# Side-chain choices in a nanobody against a PaaI family thioesterase

The target was a PaaI family thioesterase from Sphingomonadales.

Target sequence: MAWDLADPDRYNAFLGPLLVRVDDGVARVRMTPEHKHSNLGDNVHGGALLGFMDVALFAAARAFGSLGAGRAVTLDLSSQFIAGGKVGEPLEARIELLRETGRMLFLRGLIVQDSIGTVASFSGTLRKSSGAAG

Starting nanobody sequence: QVQLVESGGGLVQPGGSLRLSCAASGFIDPWGYDTWVRQAPGKGPEWIAVIYGDRPVPRTDSTKGRFTISRDNAKNTLYLQMTSLKPEDTALYYCAKAVFRGGEFAFLYRGPGTQVTVSS

This is the structural model for those sequences.
């Protein structure tokens, strides 16, 4: 039986596989941008960075244990683009959970690359869905 | 490449305890997720718990508080400590390594499973 639930035709598959781990209370989420994620100047497209921020908030929330098997929706996402991201090198979002309530998660993060330093900063709010527990 | 082999299953009475082990060989990606999944006859897979780096996360309410996932990095071994076992815990238990893709698990490797049977 196939246990792979990923759908290659949905937007989140466009970002490729995301690597997630938690170290000392910080969620570290990585993607490796490819040519399809670039802008006309061959840097990572701002839209790709925003899409990565959104998915990384969800991945972090799941990795913190805040969602279990449930879902969440993004209520807001605020960002500052600080430097151009480089295609072909991992982008790493470093995400902290600032506060969790019964229904809400408040998070902040940085996107970094080893060759660049800080690419972007962001914050976001997720609302937990009233779906299945766990 | 990577091979996962579960052990420690068997027959146990209700209320008992059991520790499952998952030995991994080959290249071990530090960014992959370690997880325990169980499947009872005629049922779909049930994700029990996952460990993200240093963070174990339970996935299933019915085993939360009774089952604990842990990892010994020196031995390259994943564990599932099970306590207060119930007949409904009877299943084939698998360890697996996965990545996060599109908000869902995508399995890279899994073992053949170890049977746990809970009955009087």
């Amino acid at each position: 039986m196939a246990w792979d639930l990923a759908d290659p035709d949905r937007y989140n598959a466009f970002l490729g596989p995301l690597l997630v781990r938690v170290d000392d209370g910080v969620a570290r989420v990585r993607m490796t941008p490819e040519h399809k994620h670039s802008n006309l100047g061959d840097n990572v497209h701002g839209g790709a960075l925003l899409g990565f921020m959104d998915v990384a908030l969800f991945a972090a929330a799941r990795a913190f244990g805040s969602l279990g098997a449930g879902r969440a929706v993004t209520l807001d996402l605020s960002s500052q683009f600080i430097a151009g991201g480089k295609v072909g090198e991992p982008l790493e979002a470093r995400i902290e959970l600032l506060r969790e309530t019964g229904r809400m998660l408040f998070l902040r993060g940085l996107i970094v690359q080893d060759s660049i330093g800080t690419v972007a900063s962001f914050s976001g709010t997720l609302r937990k869905s009233s779906g299945a527990a766990g | 490449q990577v091979q996962l082999v579960e052990s420690g299953g068997g027959l146990v009475q209700p209320g008992g305890s059991l520790r499952l082990s998952c030995a991994a060989s080959g290249f071990i990606d530090p960014w992959g997720y370690d997880t325990w999944v169980r499947q009872a006859p005629g049922k779909g897979p049930e994700w029990i718990a996952v460990i993200y780096g240093d963070r174990p996360v339970p996935r299933t309410d019915s085993t939360k508080g009774r089952f604990t996932i842990s990892r010994d990095n020196a031995k390259n071994t994943l564990y599932l400590q099970m306590t207060s076992l119930k007949p409904e815990d009877t299943a084939l238990y698998y360890c697996a390594k996965a990545v996060f893709r599109g908000g869902e698990f995508a399995f890279l490797y899994r073992g053949p499973g170890t049977q746990v049977t809970v009955s009087s």

All structures and binding effects described here were predicted by a model, and experiments might show something different.

## CDR2, neighbouring loops and the target strand around V22

The first variant, D54Y, was a far poorer predicted binder than the starting nanobody, which remained the baseline. Binder D54 in CDR2 had formed a main-chain hydrogen bond with target V22 and another hydrogen bond to the backbone of D24, despite lying near the negative charges of target D23 and D24. Tyrosine removed that charge conflict, but the complex could no longer be modelled reliably, perhaps because the ring disturbed the backbone pairing.

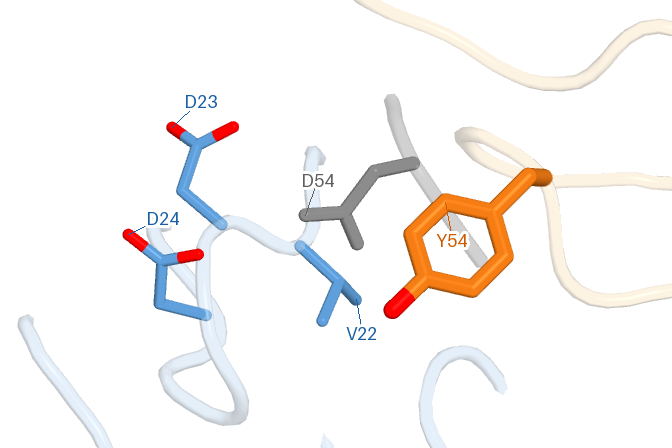
D54Y beside target V22, D23 and D24, with the old side chain in gray, the new one in orange and target residues in blue. Here and below, any dashes link polar atoms that lie close in one sampled model; a bond that most other predictions lack is treated as absent in the text.

P30E+D54L also underperformed in silico. Binder P30 in CDR1 had hydrogen-bonded through its backbone to target R21, and the variant's placement was uncertain. A preference for small, polar aspartate at binder position 54 would fit both replacements, although these paired edits could not be judged separately.

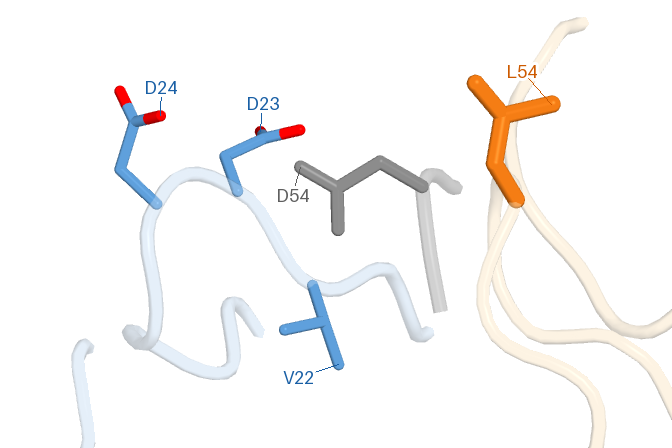
D54L near target V22, D23 and D24.

For R59N+V99P, the predicted effect was about neutral, and the baseline stood. Binder R59 had been near the like charge of target R62, whereas N59 only grazed target A69. Binder P99 gave up valine's contacts with target P17 and L19, and other losses included the salt bridge from binder E104 to target R71. Reduced repulsion may have offset the lost contacts.

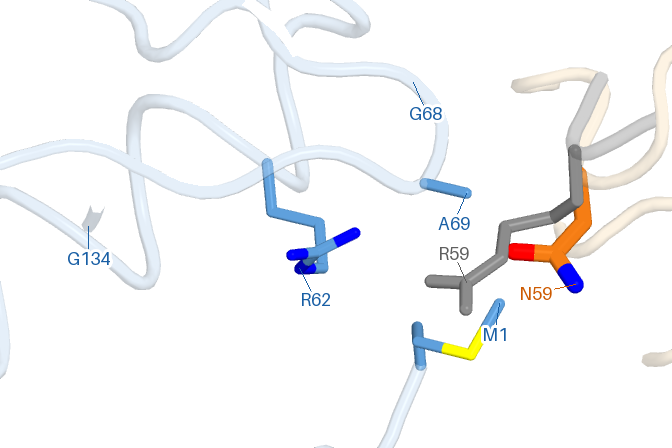
R59N with target residues including R62, G68 and A69.

W31V+R55V was expected to reduce affinity sharply. Binder W31 had spread across target L19, R21, R28 and R30, while binder R55 had rested against target V22 and hydrogen-bonded to the backbone of F64. No dependable pose emerged. Valine probably lacked the reach to replace one or both of these large side chains.

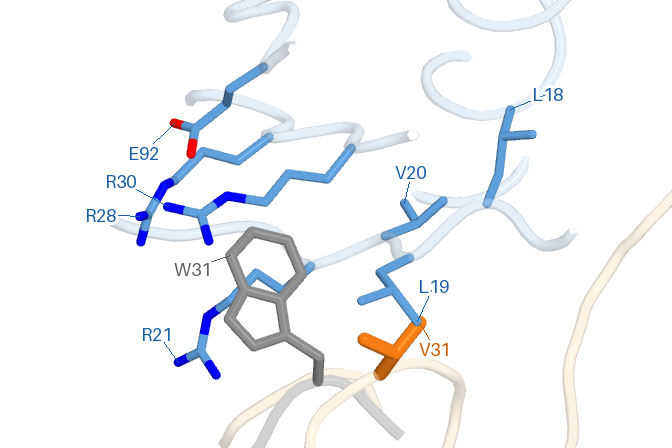
W31V laid onto the earlier design's pose, among target residues including L19, R21, R28 and R30.

G53R had a strongly negative predicted effect. Binder G53 had only brushed target R21 and V22, but both its neighbours paired with the V22 backbone. With arginine, the nanobody could not be placed convincingly, suggesting that the loop needed glycine's small size or backbone flexibility.

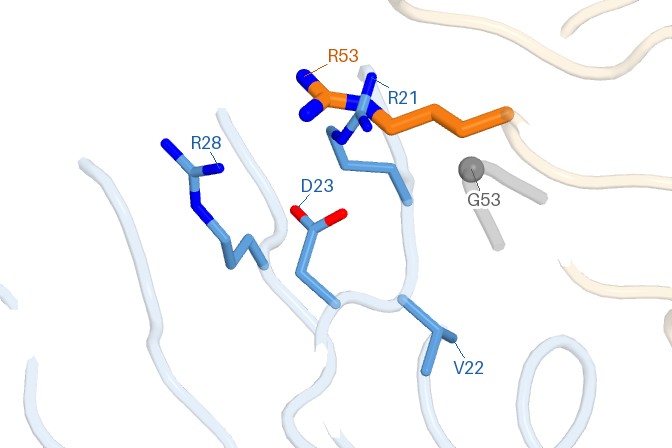
G53R laid onto the earlier design's pose, beside target R21, V22, D23 and R28.

## CDR3, CDR2 and the target helix around R62

F105D was a far better predicted binder and became the baseline. Binder F105 in CDR3 had made only glancing contact with target D4, L5 and A6, whereas aspartate formed a salt bridge with target R62. Elsewhere, binder Y52 gained packing against target V22, binder R101 shifted from target A6 to L5, and framework residues V37 and Y94 lost contact with target W3. Exchanging an underused hydrophobic ring for a complementary charge was the likeliest source of the gain.

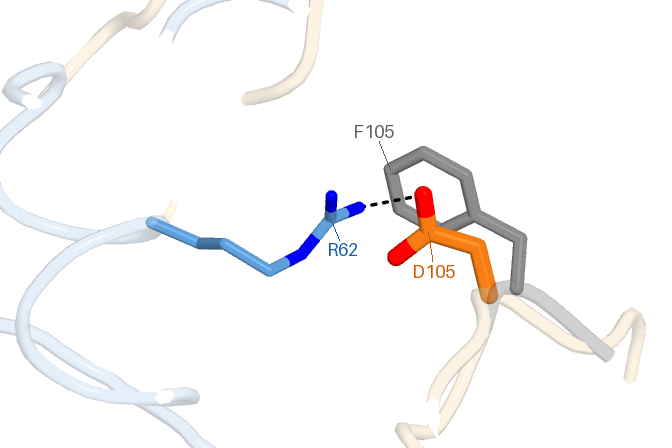
F105D next to target R62.

Built on that baseline, R55I+G103S underperformed badly in silico. Binder R55 had lain against target V22 and F64 and hydrogen-bonded to the latter's backbone, which an isoleucine side chain cannot do. Binder G103 had lightly touched target N12, F58 and R71. As with R55V, the pose was unreliable, hinting that the arginine mattered, though a second edit was present both times.

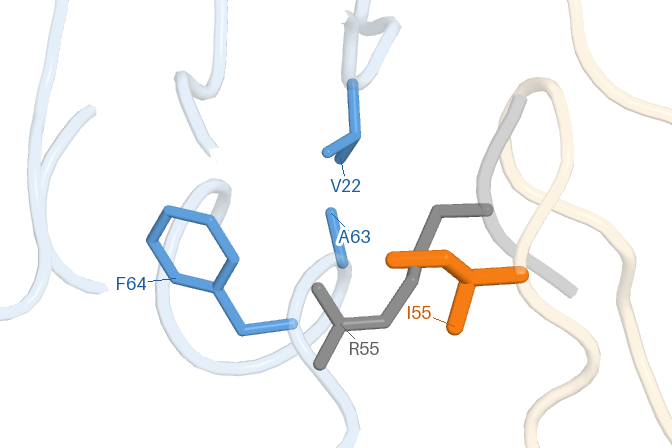
R55I beside target V22, A63 and F64.

The predicted effect of Y52L+G53Y was also strongly negative. Binder Y52 had nestled among target V20, R21, V22 and A63 while pairing its backbone with V22. The variant gave no trustworthy complex, and either the lost ring at 52 or the added bulk at 53 could have been responsible.

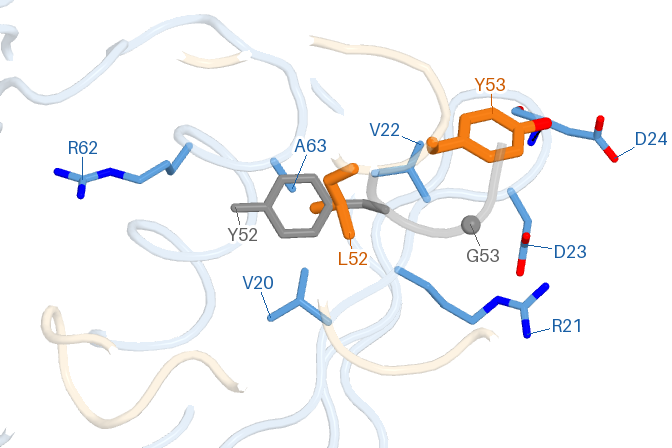
Y52L+G53Y with target V20 through D24, R62 and A63.

V99L+L108E left predicted binding essentially unchanged and was not kept. Binder L99 contacted target P17 and L19 just as valine had. Binder E108 lost leucine's faint contact with target M1 and A2. Other changes, including a new salt bridge from binder R101 to target D4, brought no net benefit.

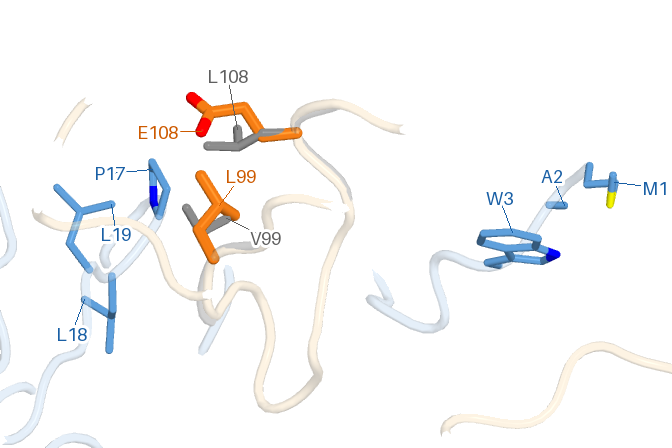
V99L+L108E with target M1 through W3 and P17 through L19.

## Aromatic side chains around target V20

Y52R gave a much poorer predicted binder, with no reliable pose. The binder's tyrosine had spanned the gap between V20 on the target strand and A63 on the helix. Flexible, charged arginine was presumably ill suited to this largely nonpolar patch.

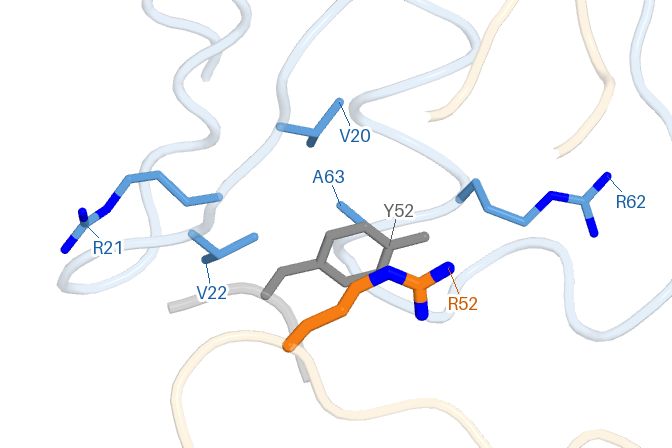
Y52R among target V20, R21, V22, R62 and A63.

Y52L alone was likewise expected to reduce affinity greatly, and the binding geometry was again uncertain. Leucine was therefore damaging even without G53Y. Hydrophobicity apparently was not enough, and the tyrosine's size or flat shape may have mattered.

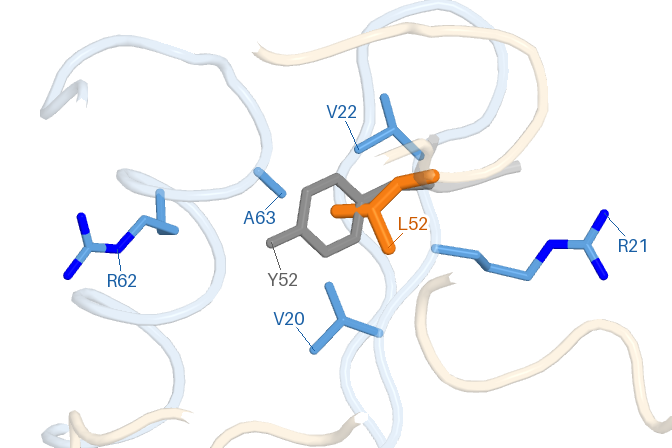
Y52L among target V20, R21, V22, R62 and A63.

In CDR1, Y33Q underperformed the baseline in silico. Binder Y33 had leaned on target V20, which glutamine scarcely reached. The backbone hydrogen bond between binder W31 and target V20 also disappeared, as did the packing of binder Y52 against target V22. The ring may thus have steadied its neighbours along the strand.

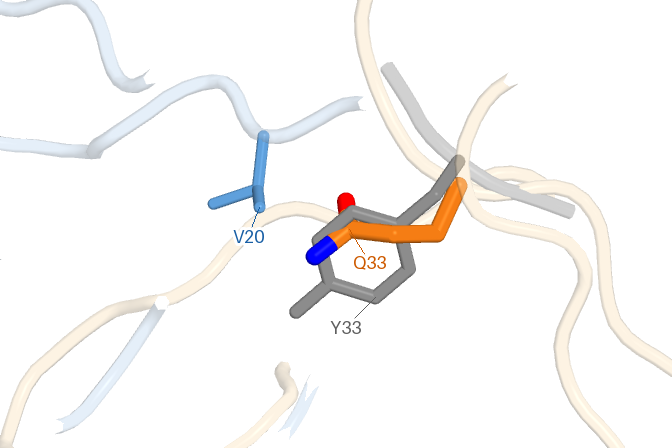
Y33Q beside target V20.

With Y52E, the predicted effect was heavily negative, and the model found no convincing arrangement. Positive, aliphatic and negative replacements had all fared poorly, pointing to loss of the tyrosine's packing as the common cause.

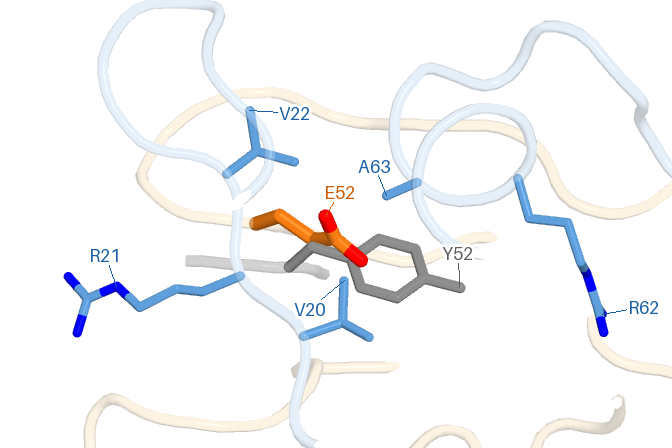
Y52E among target V20, R21, V22, R62 and A63.

## CDR3, CDR1 and the target's N-terminal region

R101Y outperformed the baseline in silico and was carried forward with F105D. Binder R101 had contacted target L5, G16 and P17. Tyrosine retained these partners and also reached target W3 and A13. An aromatic ring probably matched this mostly nonpolar surface better than a charged side chain did.

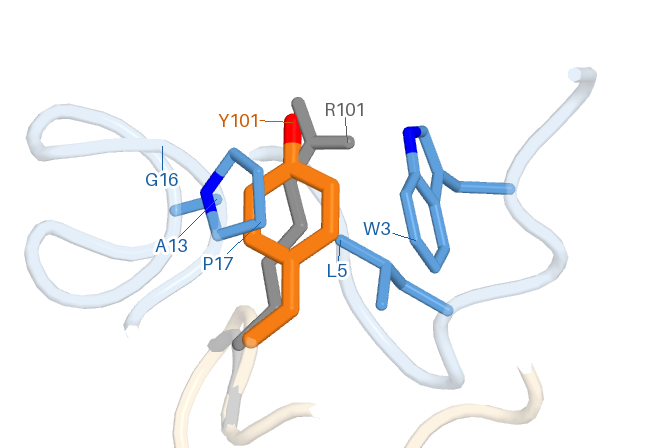
R101Y with target W3, L5, A13, G16 and P17.

G32L+A106R was expected to enhance affinity further, and both edits joined the baseline. Binder A106 had rested against target W3. Arginine kept that contact, extended to target L5 and hydrogen-bonded to the backbone of W3 and D4. Binder position 32 stayed peripheral, skimming target L19, while binder Y52 lost its packing against target V22. The contacts suggested a role for R106, but neither edit was tested alone.

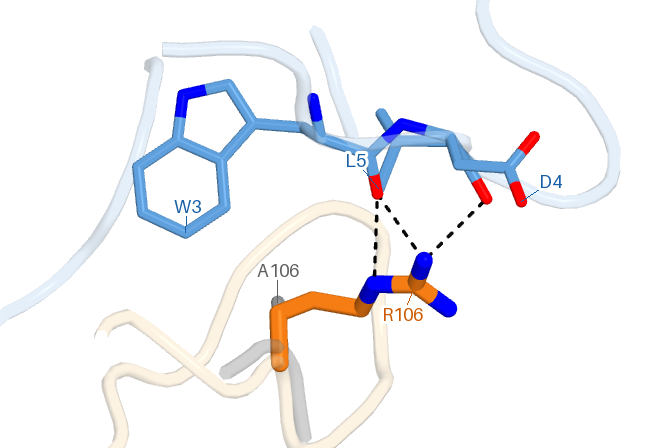
A106R beside target W3, D4 and L5.

P30D+D105L was a far poorer predicted binder than the updated baseline and was dropped. It replaced the binder proline whose backbone bonded to target R21 and the aspartate that paired with target R62, leaving the pose in doubt. Losing the salt bridge was a plausible cause, given the F105D result, but the proline edit may also have contributed.

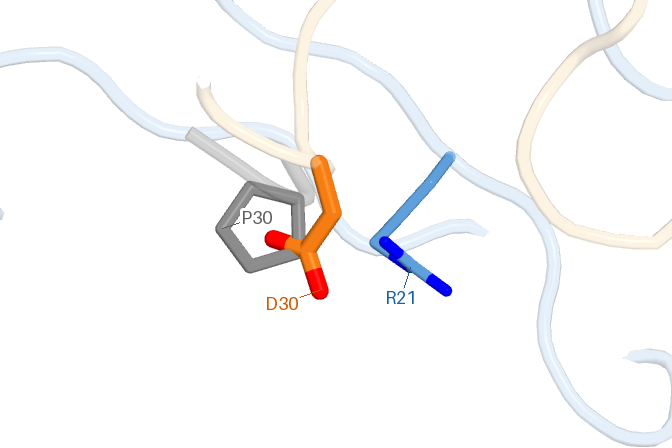
P30D next to target R21.

## The interface as a whole

The best design overall carried G32L+R101Y+F105D+A106R. It was a far better predicted binder than the start, and its interface was modelled with confidence.

Final nanobody sequence: QVQLVESGGGLVQPGGSLRLSCAASGFIDPWLYDTWVRQAPGKGPEWIAVIYGDRPVPRTDSTKGRFTISRDNAKNTLYLQMTSLKPEDTALYYCAKAVFYGGEDRFLYRGPGTQVTVSS

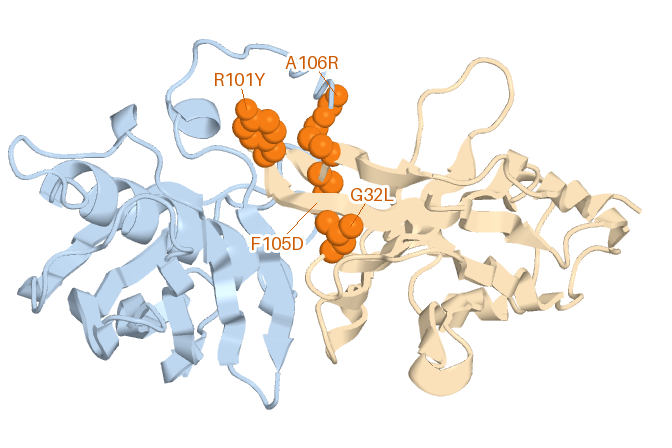
The final complex, with the target in pale blue, the binder in pale orange and side chains that differ from the start as orange spheres.

Along the target strand from L18 to V22, the predictions favored backbone pairing supported by aromatic side chains. The clearest cases were binder Y52 and Y33. Binder W31 and F100 also made broad contacts, though W31 was changed only in a pair and F100 never. In CDR2, the predictions favored keeping glycine at 53, aspartate at 54 and, less certainly, arginine at 55.

In CDR3, they favored aspartate at 105 opposite target R62 and tyrosine at 101 against the nonpolar patch around target L5 and P17. Arginine at 106, introduced together with L32, supplied hydrogen bonds to the target's N-terminal backbone. The changes to avoid, according to the predictions, were non-aromatic replacements at binder positions 33 and 52, bulky side chains at 53 and 54, and hydrophobic residues at 105.